Interviewer: What is the target, and where does the binder sit?

Designer: The target is MTR2, an mRNA transport regulator from budding yeasts of the order Saccharomycetales. The site spans the face and edge of a beta sheet, with neighbouring loops and helices. Our 72-residue minibinder has a short strand and two helices. All structures and outcomes here are computed, and none was measured experimentally.

Interviewer: The target sequence is: MSAASDPTSNVEPFLKKIISTLDNQFITSPSQYQNNVQLFKASILPQLKQQSAVIINGSPYASKTQLQEIWSNLPISQHQLTSYDTHLIPGSGTFIISCSLKVRFDESGKTRLGESAELVQNNSHTGNTNVAVVKLWSSWYGVNLNLVVDEIISSNTDVESINSFNYRFTYKPENSIISL

The starting binder, our initial working design, is: MERLFARSRYGSGSSAERRRRFRRFLMDQIQSLAYQLRLADDDDDGSASNSRYRQALRLALRYYTEALRRLQ

A model of the two together, with the target as the first chain:
């Protein structure tokens, strides 16, 4: 059988793609802020179905929109995919995916919505501050991410395909400022 | 570390051992989610937030339970 007969070949690209959206940085001009902020929120986990089961550290995040809203107000984050196991369930058309990740958050007092938008504005008006925003990274958190995903990702990684998204910190730095 | 990835492949090699480990994983997830749902039911304050959380747990349980059934 050809490489196309292994439906798991797109799983890793898919995982990297969706995880990277958790780390999206909001950059906008002041005049475009209101237009762009909703597009930015929608860019977080766009592959999540509207009625997916969203579970974050046991918190009641029961909808895609609620997750996007909460996540967009966190500090900028950086995830790394450490490992994953994936299985295509015979006859069901779904992947069951178990991931181990690491994440760290910017602790400089800046959020991915406010300070990033203001710095872009300030750099275009003042000209005095031309360096990238300096991030003060936290220590790493451990993350377990369990997913239930439609088989369609074997051929299209951009469609709404995630049926269950269960994200849980497995360890946290002692001085964590993150309330998820 | 981006180069540390574990993979599983459907339908090859020592599939019986992989199937047993995956079945155990599914059973563990079902047990964990069912326990969380029982705690959420016991702590039910009538809020929309708690109702949505319980709905999410039930949906996740349905997917894992169905996966286990199809592997048997």
């Amino acid at each position: 059988m050809s490489a196309a007969s292994d439906p798991t070949s797109n799983v890793e690209p898919f995982l990297k793609k969706i995880i990277s959206t958790l780390d999206n940085q909001f950059i906008t001009s002041p005049s475009q802020y209101q237009n762009n902020v909703q597009l930015f929120k929608a860019s977080i986990l766009p592959q999540l179905k509207q009625q997916s089961a969203v579970i974050i550290n046991g918190s009641p995040y029961a909808s895609k929109t609620q997750l996007q809203e909460i996540w967009s107000n966190l500090p900028i984050s950086q995830h790394q995919l450490t490992s994953y196991d994936t299985h295509l369930i015979p006859g069901s058309g779904t992947f069951i995916i178990s991931c181990s990740l690491k994440v760290r958050f910017d602790e400089s007092g800046k959020t991915r919505l406010g300070e990033s938008a203001e710095l872009v504005q300030n750099n275009s008006h003042t000209g005095n501050t031309n360096v990238a925003v300096v991030k003060l990274w936290s220590s790493w958190y451990g993350v377990n991410l369990n997913l239930v995903v439609d088989e369609i990702i074997s051929s299209n990684t951009d469609v709404e395909s995630i049926n269950s998204f269960n994200y849980r910190f497995t360890y946290k730095p002692e001085n964590s400022i993150i309330s998820l | 570390m981006e180069r540390l990835f574990a993979r599983s492949r459907y339908g090859s090699g020592s599939s019986a051992e992989r199937r047993r480990r995956f079945r155990r994983f599914l059973m563990d997830q079902i047990q964990s989610l069912a326990y969380q749902l029982r705690l959420a039911d016991d702590d039910d304050d009538g809020s929309a937030s708690n109702s949505r959380y319980r709905q999410a747990l039930r949906l996740a349980l349905r997917y894992y339970t169905e996966a286990l059934r199809r592997l048997q």

What happens with F22Q, in the binder's first helix?

Designer: Predicted affinity decreases sharply. The phenylalanine rests against target H87, I89 and I96, whereas glutamine keeps only H87. The binder also shifts, making some new contacts while its L59 leaves target A53. A polar amide is probably a poor substitute for a ring against the two isoleucines. F22 stays.

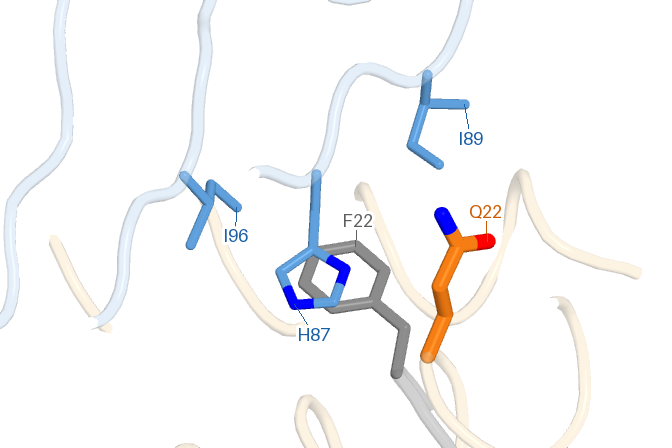
Binder mutation F22Q, with the old side chain gray, the new one orange, and target H87, I89 and I96 blue. Here and below, any dashes link polar atoms that lie close in one sampled model; a bond that most other predictions lack is treated as absent in the text.

Interviewer: And Y64L, in the second helix?

Designer: That is a much poorer predicted binder, so Y64 stays. Tyrosine reaches both I96 and V148 on the target's sheet, but leucine reaches only I96. This suggests that being hydrophobic is not enough here, and that the ring's length and breadth matter.

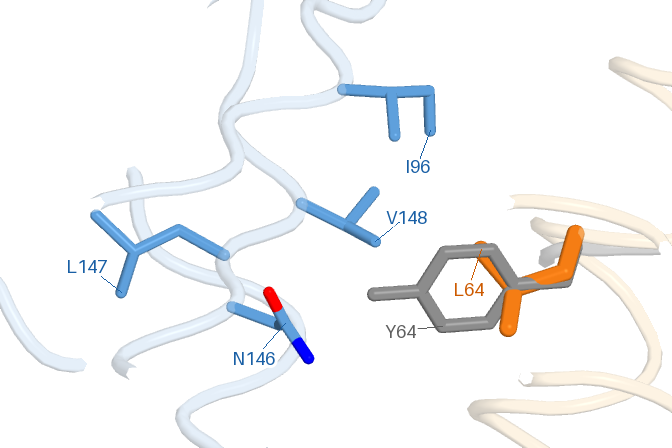
Binder mutation Y64L beside target I96, N146, L147 and V148.

Interviewer: What about S8Y in the strand together with L71F in the second helix?

Designer: Predicted affinity decreases steeply, and both are dropped. Beforehand, binder S8 only grazes target D85, and binder L71 has no stable partner. With both aromatics present, the binder cannot be placed reliably on the target, so the contacts cannot tell us why, or which mutation is responsible.

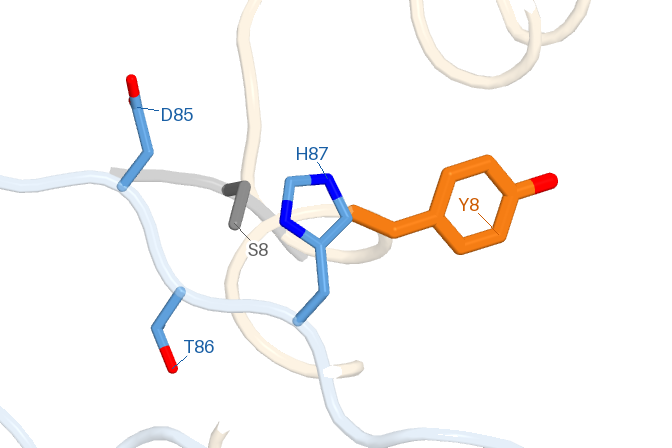
Binder mutation S8Y, with the variant superimposed on the earlier pose, near target D85, T86 and H87.

Interviewer: How does the binder fare with E2D, in its opening loop, and R9K, in the strand?

Designer: Predicted affinity is about the same. Neither original residue has a steady contact. The new aspartate touches target P90, while the lysine forms a salt bridge with target E12 and pairs its backbone with target Y84. It also sits near the target's positive K16, which may offset the attraction. Neither mutation is kept at this step.

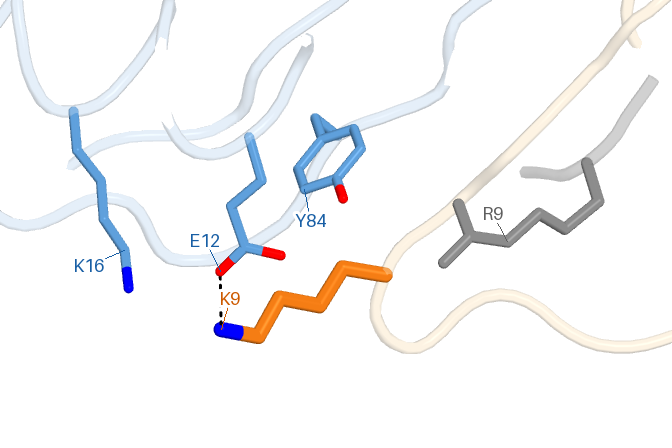
Binder mutation R9K, with the old binder superimposed on the new pose, near target E12, K16 and Y84.

Interviewer: What does L59F do in the second helix?

Designer: It makes a poorer predicted binder. Leucine sits against target A53, while phenylalanine only brushes target Q51, A53 and N163. The larger, rigid ring seems unable to settle where the leucine fits, so L59 remains.

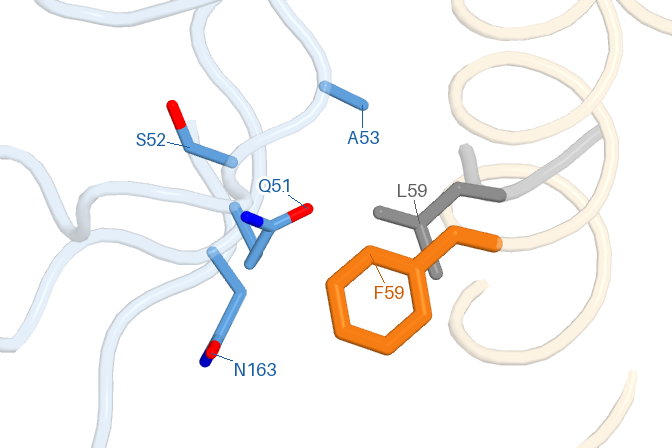
Binder mutation L59F beside target Q51, S52, A53 and N163.

Interviewer: And Y63R, a turn further along?

Designer: There is little change in predicted affinity. Tyrosine lies against target V148 and N163 and hydrogen-bonds to the latter. Arginine keeps V148 and trades N163 for target T94, while a few contacts elsewhere come and go. Its long carbon stem may stand in for the ring. The working design keeps Y63.

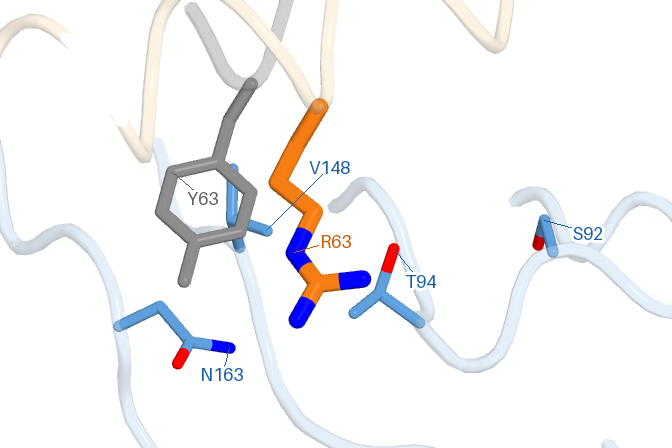
Binder mutation Y63R beside target S92, T94, V148 and N163.

Interviewer: What comes of F5W, in the strand?

Designer: It is a comparable predicted binder and is not adopted. Phenylalanine has no consistent contact in this model, whereas tryptophan meets target D6, P7 and L88, with a backbone hydrogen bond to L88. The contacts don't explain why that brings no gain.

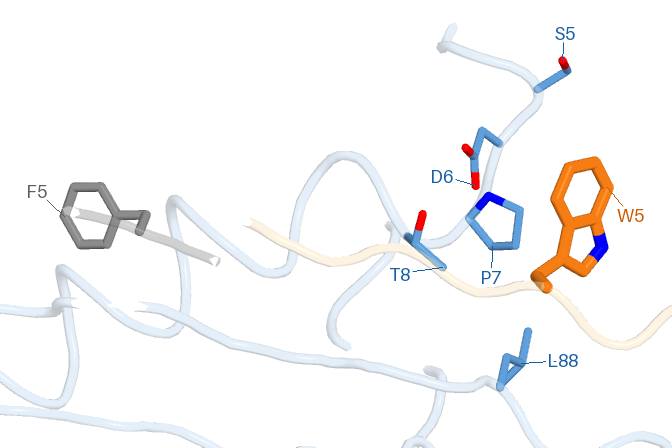
Binder mutation F5W, with the old binder superimposed on the new pose, near target D6, P7, T8 and L88.

Interviewer: What about L57F, in the second helix?

Designer: Predicted affinity increases. Leucine hardly reaches target I55, but phenylalanine lies against both I55 and P60 of the target. The ring probably covers a nonpolar patch that leucine leaves open, and proline is often a good partner for an aromatic face. L57F enters the working design.

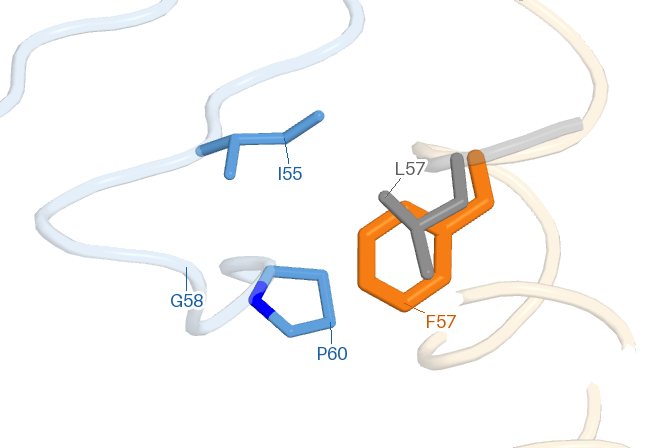
Binder mutation L57F beside target I55, G58 and P60.

Interviewer: On that background, what happens with R9K in the strand plus A56V in the second helix?

Designer: The pair gives a better predicted binder, and both are carried forward. Alanine touches target A53 and P60, and valine adds target I55. Nearby, binder R52 gains a hydrogen bond to the backbone of target A62, while binder L59 loses touch with target S52. In this background, binder R9 already has the salt bridge to target E12 and the backbone pairing with target Y84, and lysine preserves them. Fuller packing by valine is therefore a plausible explanation, but no step tests it alone.

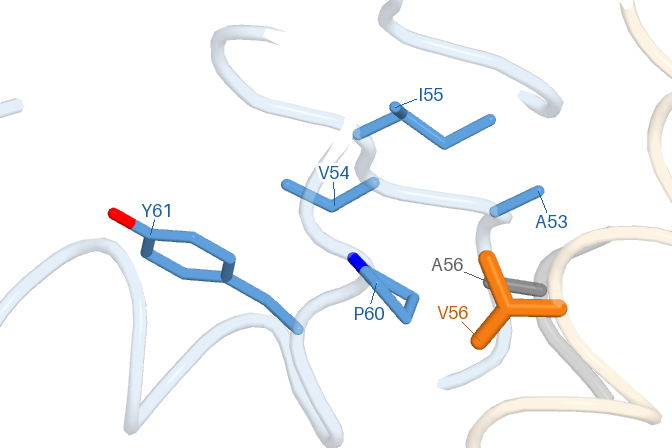
Binder mutation A56V beside target A53, V54, I55, P60 and Y61.

Interviewer: What does A6I do in the strand?

Designer: Predicted affinity holds level. Both side chains rest on target H87, so the extra bulk finds no new partner. The binder keeps A6.

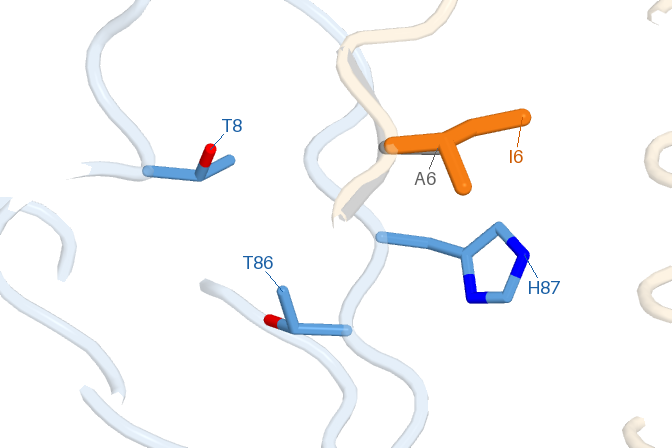
Binder mutation A6I beside target T8, T86 and H87.

Interviewer: And R3K, in the opening loop?

Designer: It is neither a better nor a poorer predicted binder. Arginine and lysine carry the same charge and both just skim target P90, so the interface hardly changes. R3 stays in the binder.

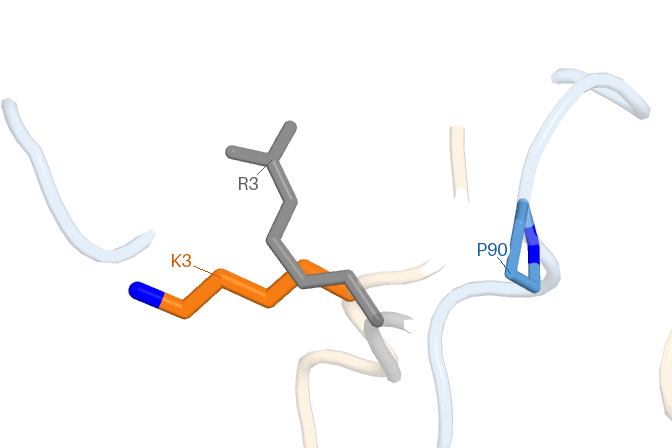
Binder mutation R3K beside target P90.

Interviewer: How about S49Q, in the second helix?

Designer: Predicted affinity is essentially unchanged, and the mutation is left out. Neither serine nor the longer glutamine holds a contact with the target, so this position appears to lie outside the interface.

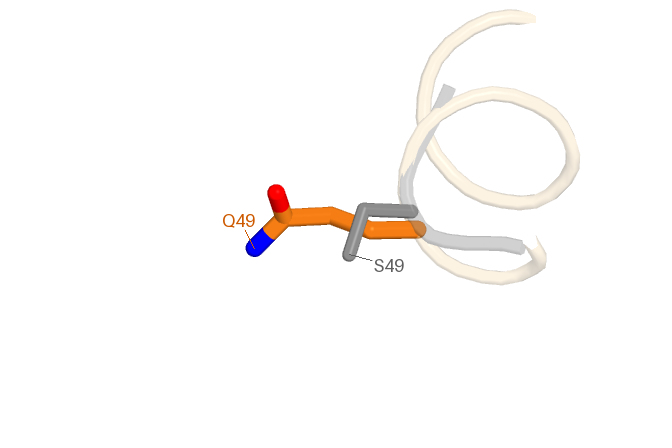
Binder mutation S49Q, with no target residue close enough to be drawn.

Interviewer: What follows from G11L, in the loop after the strand?

Designer: The result is a similar predicted binder. Glycine has no lasting contact, while leucine leans on target S83 and D85. Those polar residues probably offer a hydrophobic side chain little reward. The working design retains glycine.

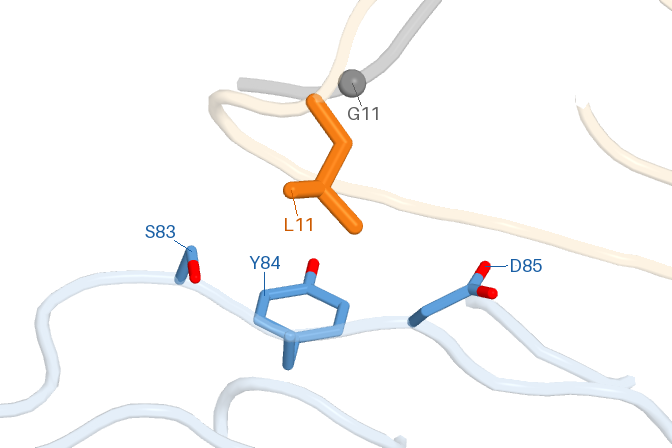
Binder mutation G11L beside target S83, Y84 and D85.

Interviewer: What about L4I in the opening loop with F25L in the first helix?

Designer: Together they leave predicted affinity about where it is, and neither is kept. Isoleucine adds target I89 to the existing contact with target H87. At binder position 25, leucine holds target S98 but loses target N146, and binder Q29 now touches N146 without its hydrogen bond. Gains and losses may cancel, or each may be small.

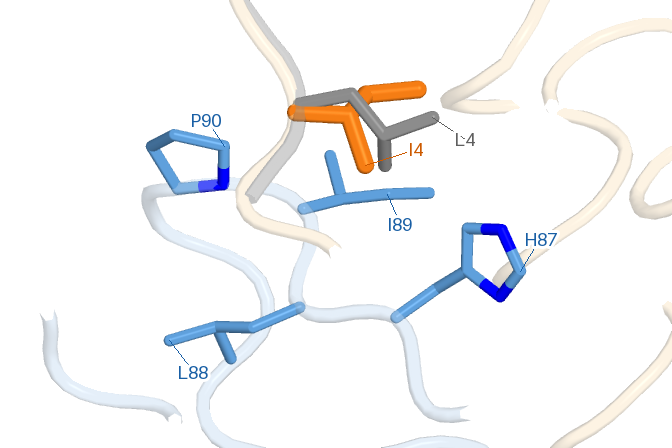
Binder mutation L4I beside target H87, L88, I89 and P90.

Interviewer: And Y10F, just after the strand, combined with F57W in the second helix?

Designer: Predicted affinity scarcely moves. At binder position 10, removing the hydroxyl loses target T82 but keeps S83. Tryptophan retains target I55 and P60 and adds G58. That patch seems to accept a larger ring, though the pair shows no advantage and is set aside.

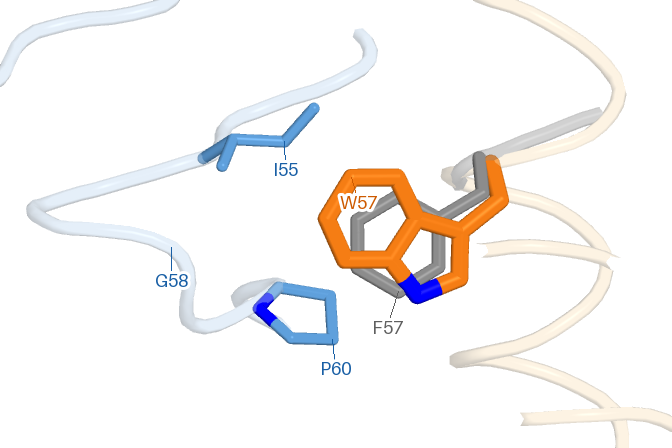
Binder mutation F57W beside target I55, G58 and P60.

Interviewer: What does F5T do in the strand?

Designer: It gives a roughly equal predicted binder. In the current working design, phenylalanine touches target P7 and L88 and pairs its backbone with L88. Threonine only grazes target T8, and binder A67 loses target I96. The contacts don't explain why these losses cost so little. F5 is retained.

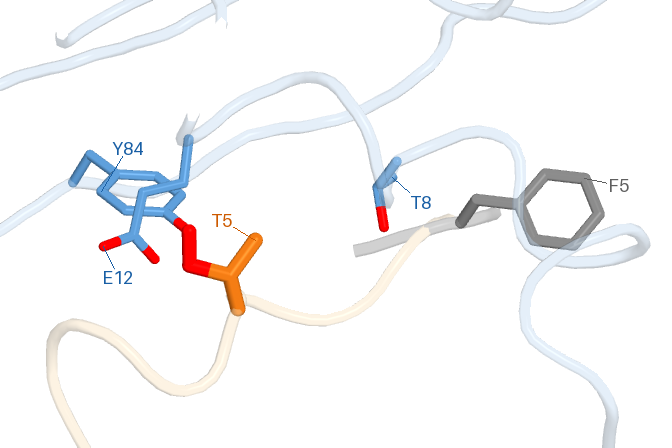
Binder mutation F5T, with the old binder superimposed on the new pose, near target T8, E12 and Y84.

Interviewer: What if A6I in the strand comes with Y63L in the second helix?

Designer: Predicted affinity stays much the same, so neither is adopted. Isoleucine again rests on target H87, and binder R7 gains contact with target T86. Leucine keeps tyrosine's contacts with target V148 and N163 but cannot make its hydrogen bond. Taken with Y63R, this suggests that the bond is dispensable.

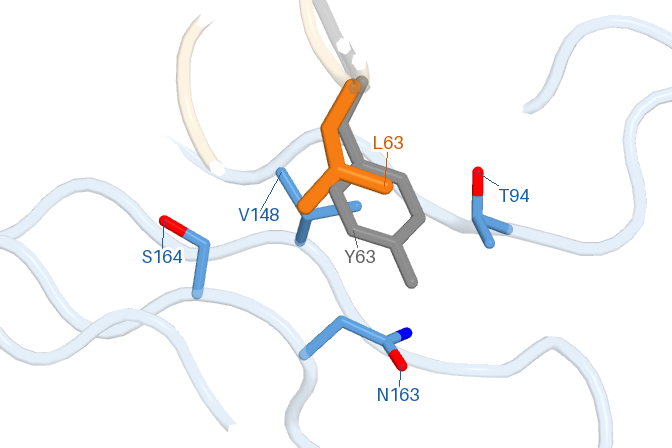
Binder mutation Y63L beside target T94, V148, N163 and S164.

Interviewer: And the loop mutation L4I on its own?

Designer: It makes no appreciable difference to predicted affinity and is not kept. Isoleucine again touches target I89 as well as H87, and binder Y63 picks up target T94. Since L4I is neutral alone, F25L is probably close to neutral in the earlier pair too.

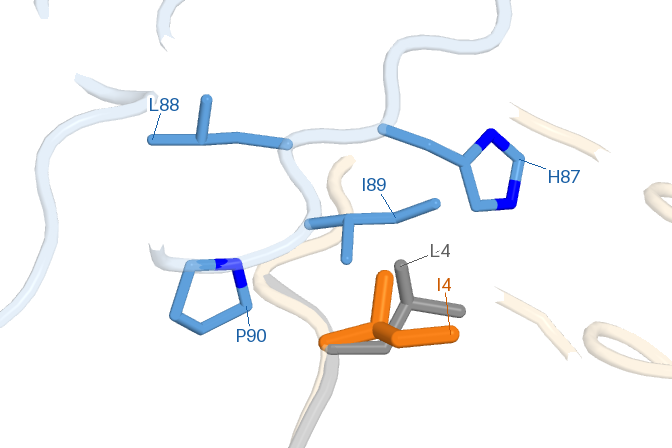
Binder mutation L4I with target H87, L88, I89 and P90.

Interviewer: Which design comes out best overall?

Designer: The one carrying R9K, A56V and L57F. It is a better predicted binder than the start, and its interface is modelled with confidence. Its sequence is: MERLFARSKYGSGSSAERRRRFRRFLMDQIQSLAYQLRLADDDDDGSASNSRYRQVFRLALRYYTEALRRLQ

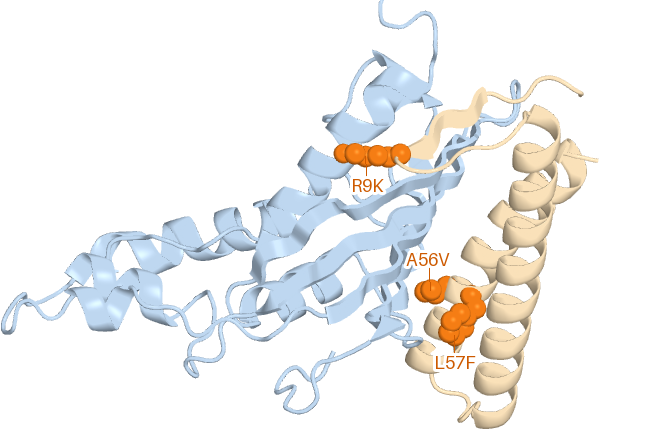
The whole final complex, with the target pale blue, the binder pale orange, and the side chains changed by R9K, A56V and L57F as orange spheres.

Interviewer: So what does this target want from a binder?

Designer: The predictions favor well-fitted hydrophobic side chains across its sheet. Binder F22 covers target H87, I89 and I96, and binder Y64 spans target I96 and V148. Both are best left aromatic, judging from the one replacement tried at each. At the target patch formed by A53, I55 and P60, the predictions favor an aromatic at binder position 57 and leucine at 59. They also favor valine at 56, at least alongside lysine at 9.

Around that core, the binder's strand pairs its backbone with target Y84, T86 and L88, and binder K9 forms a salt bridge with target E12. Binder positions 4, 5, 6 and 63 accept the alternatives tried, and extra contacts around the rim bring no clear predicted gain. The changes to avoid are glutamine at binder position 22, leucine at 64, phenylalanine at 59, and the combination of S8Y with L71F.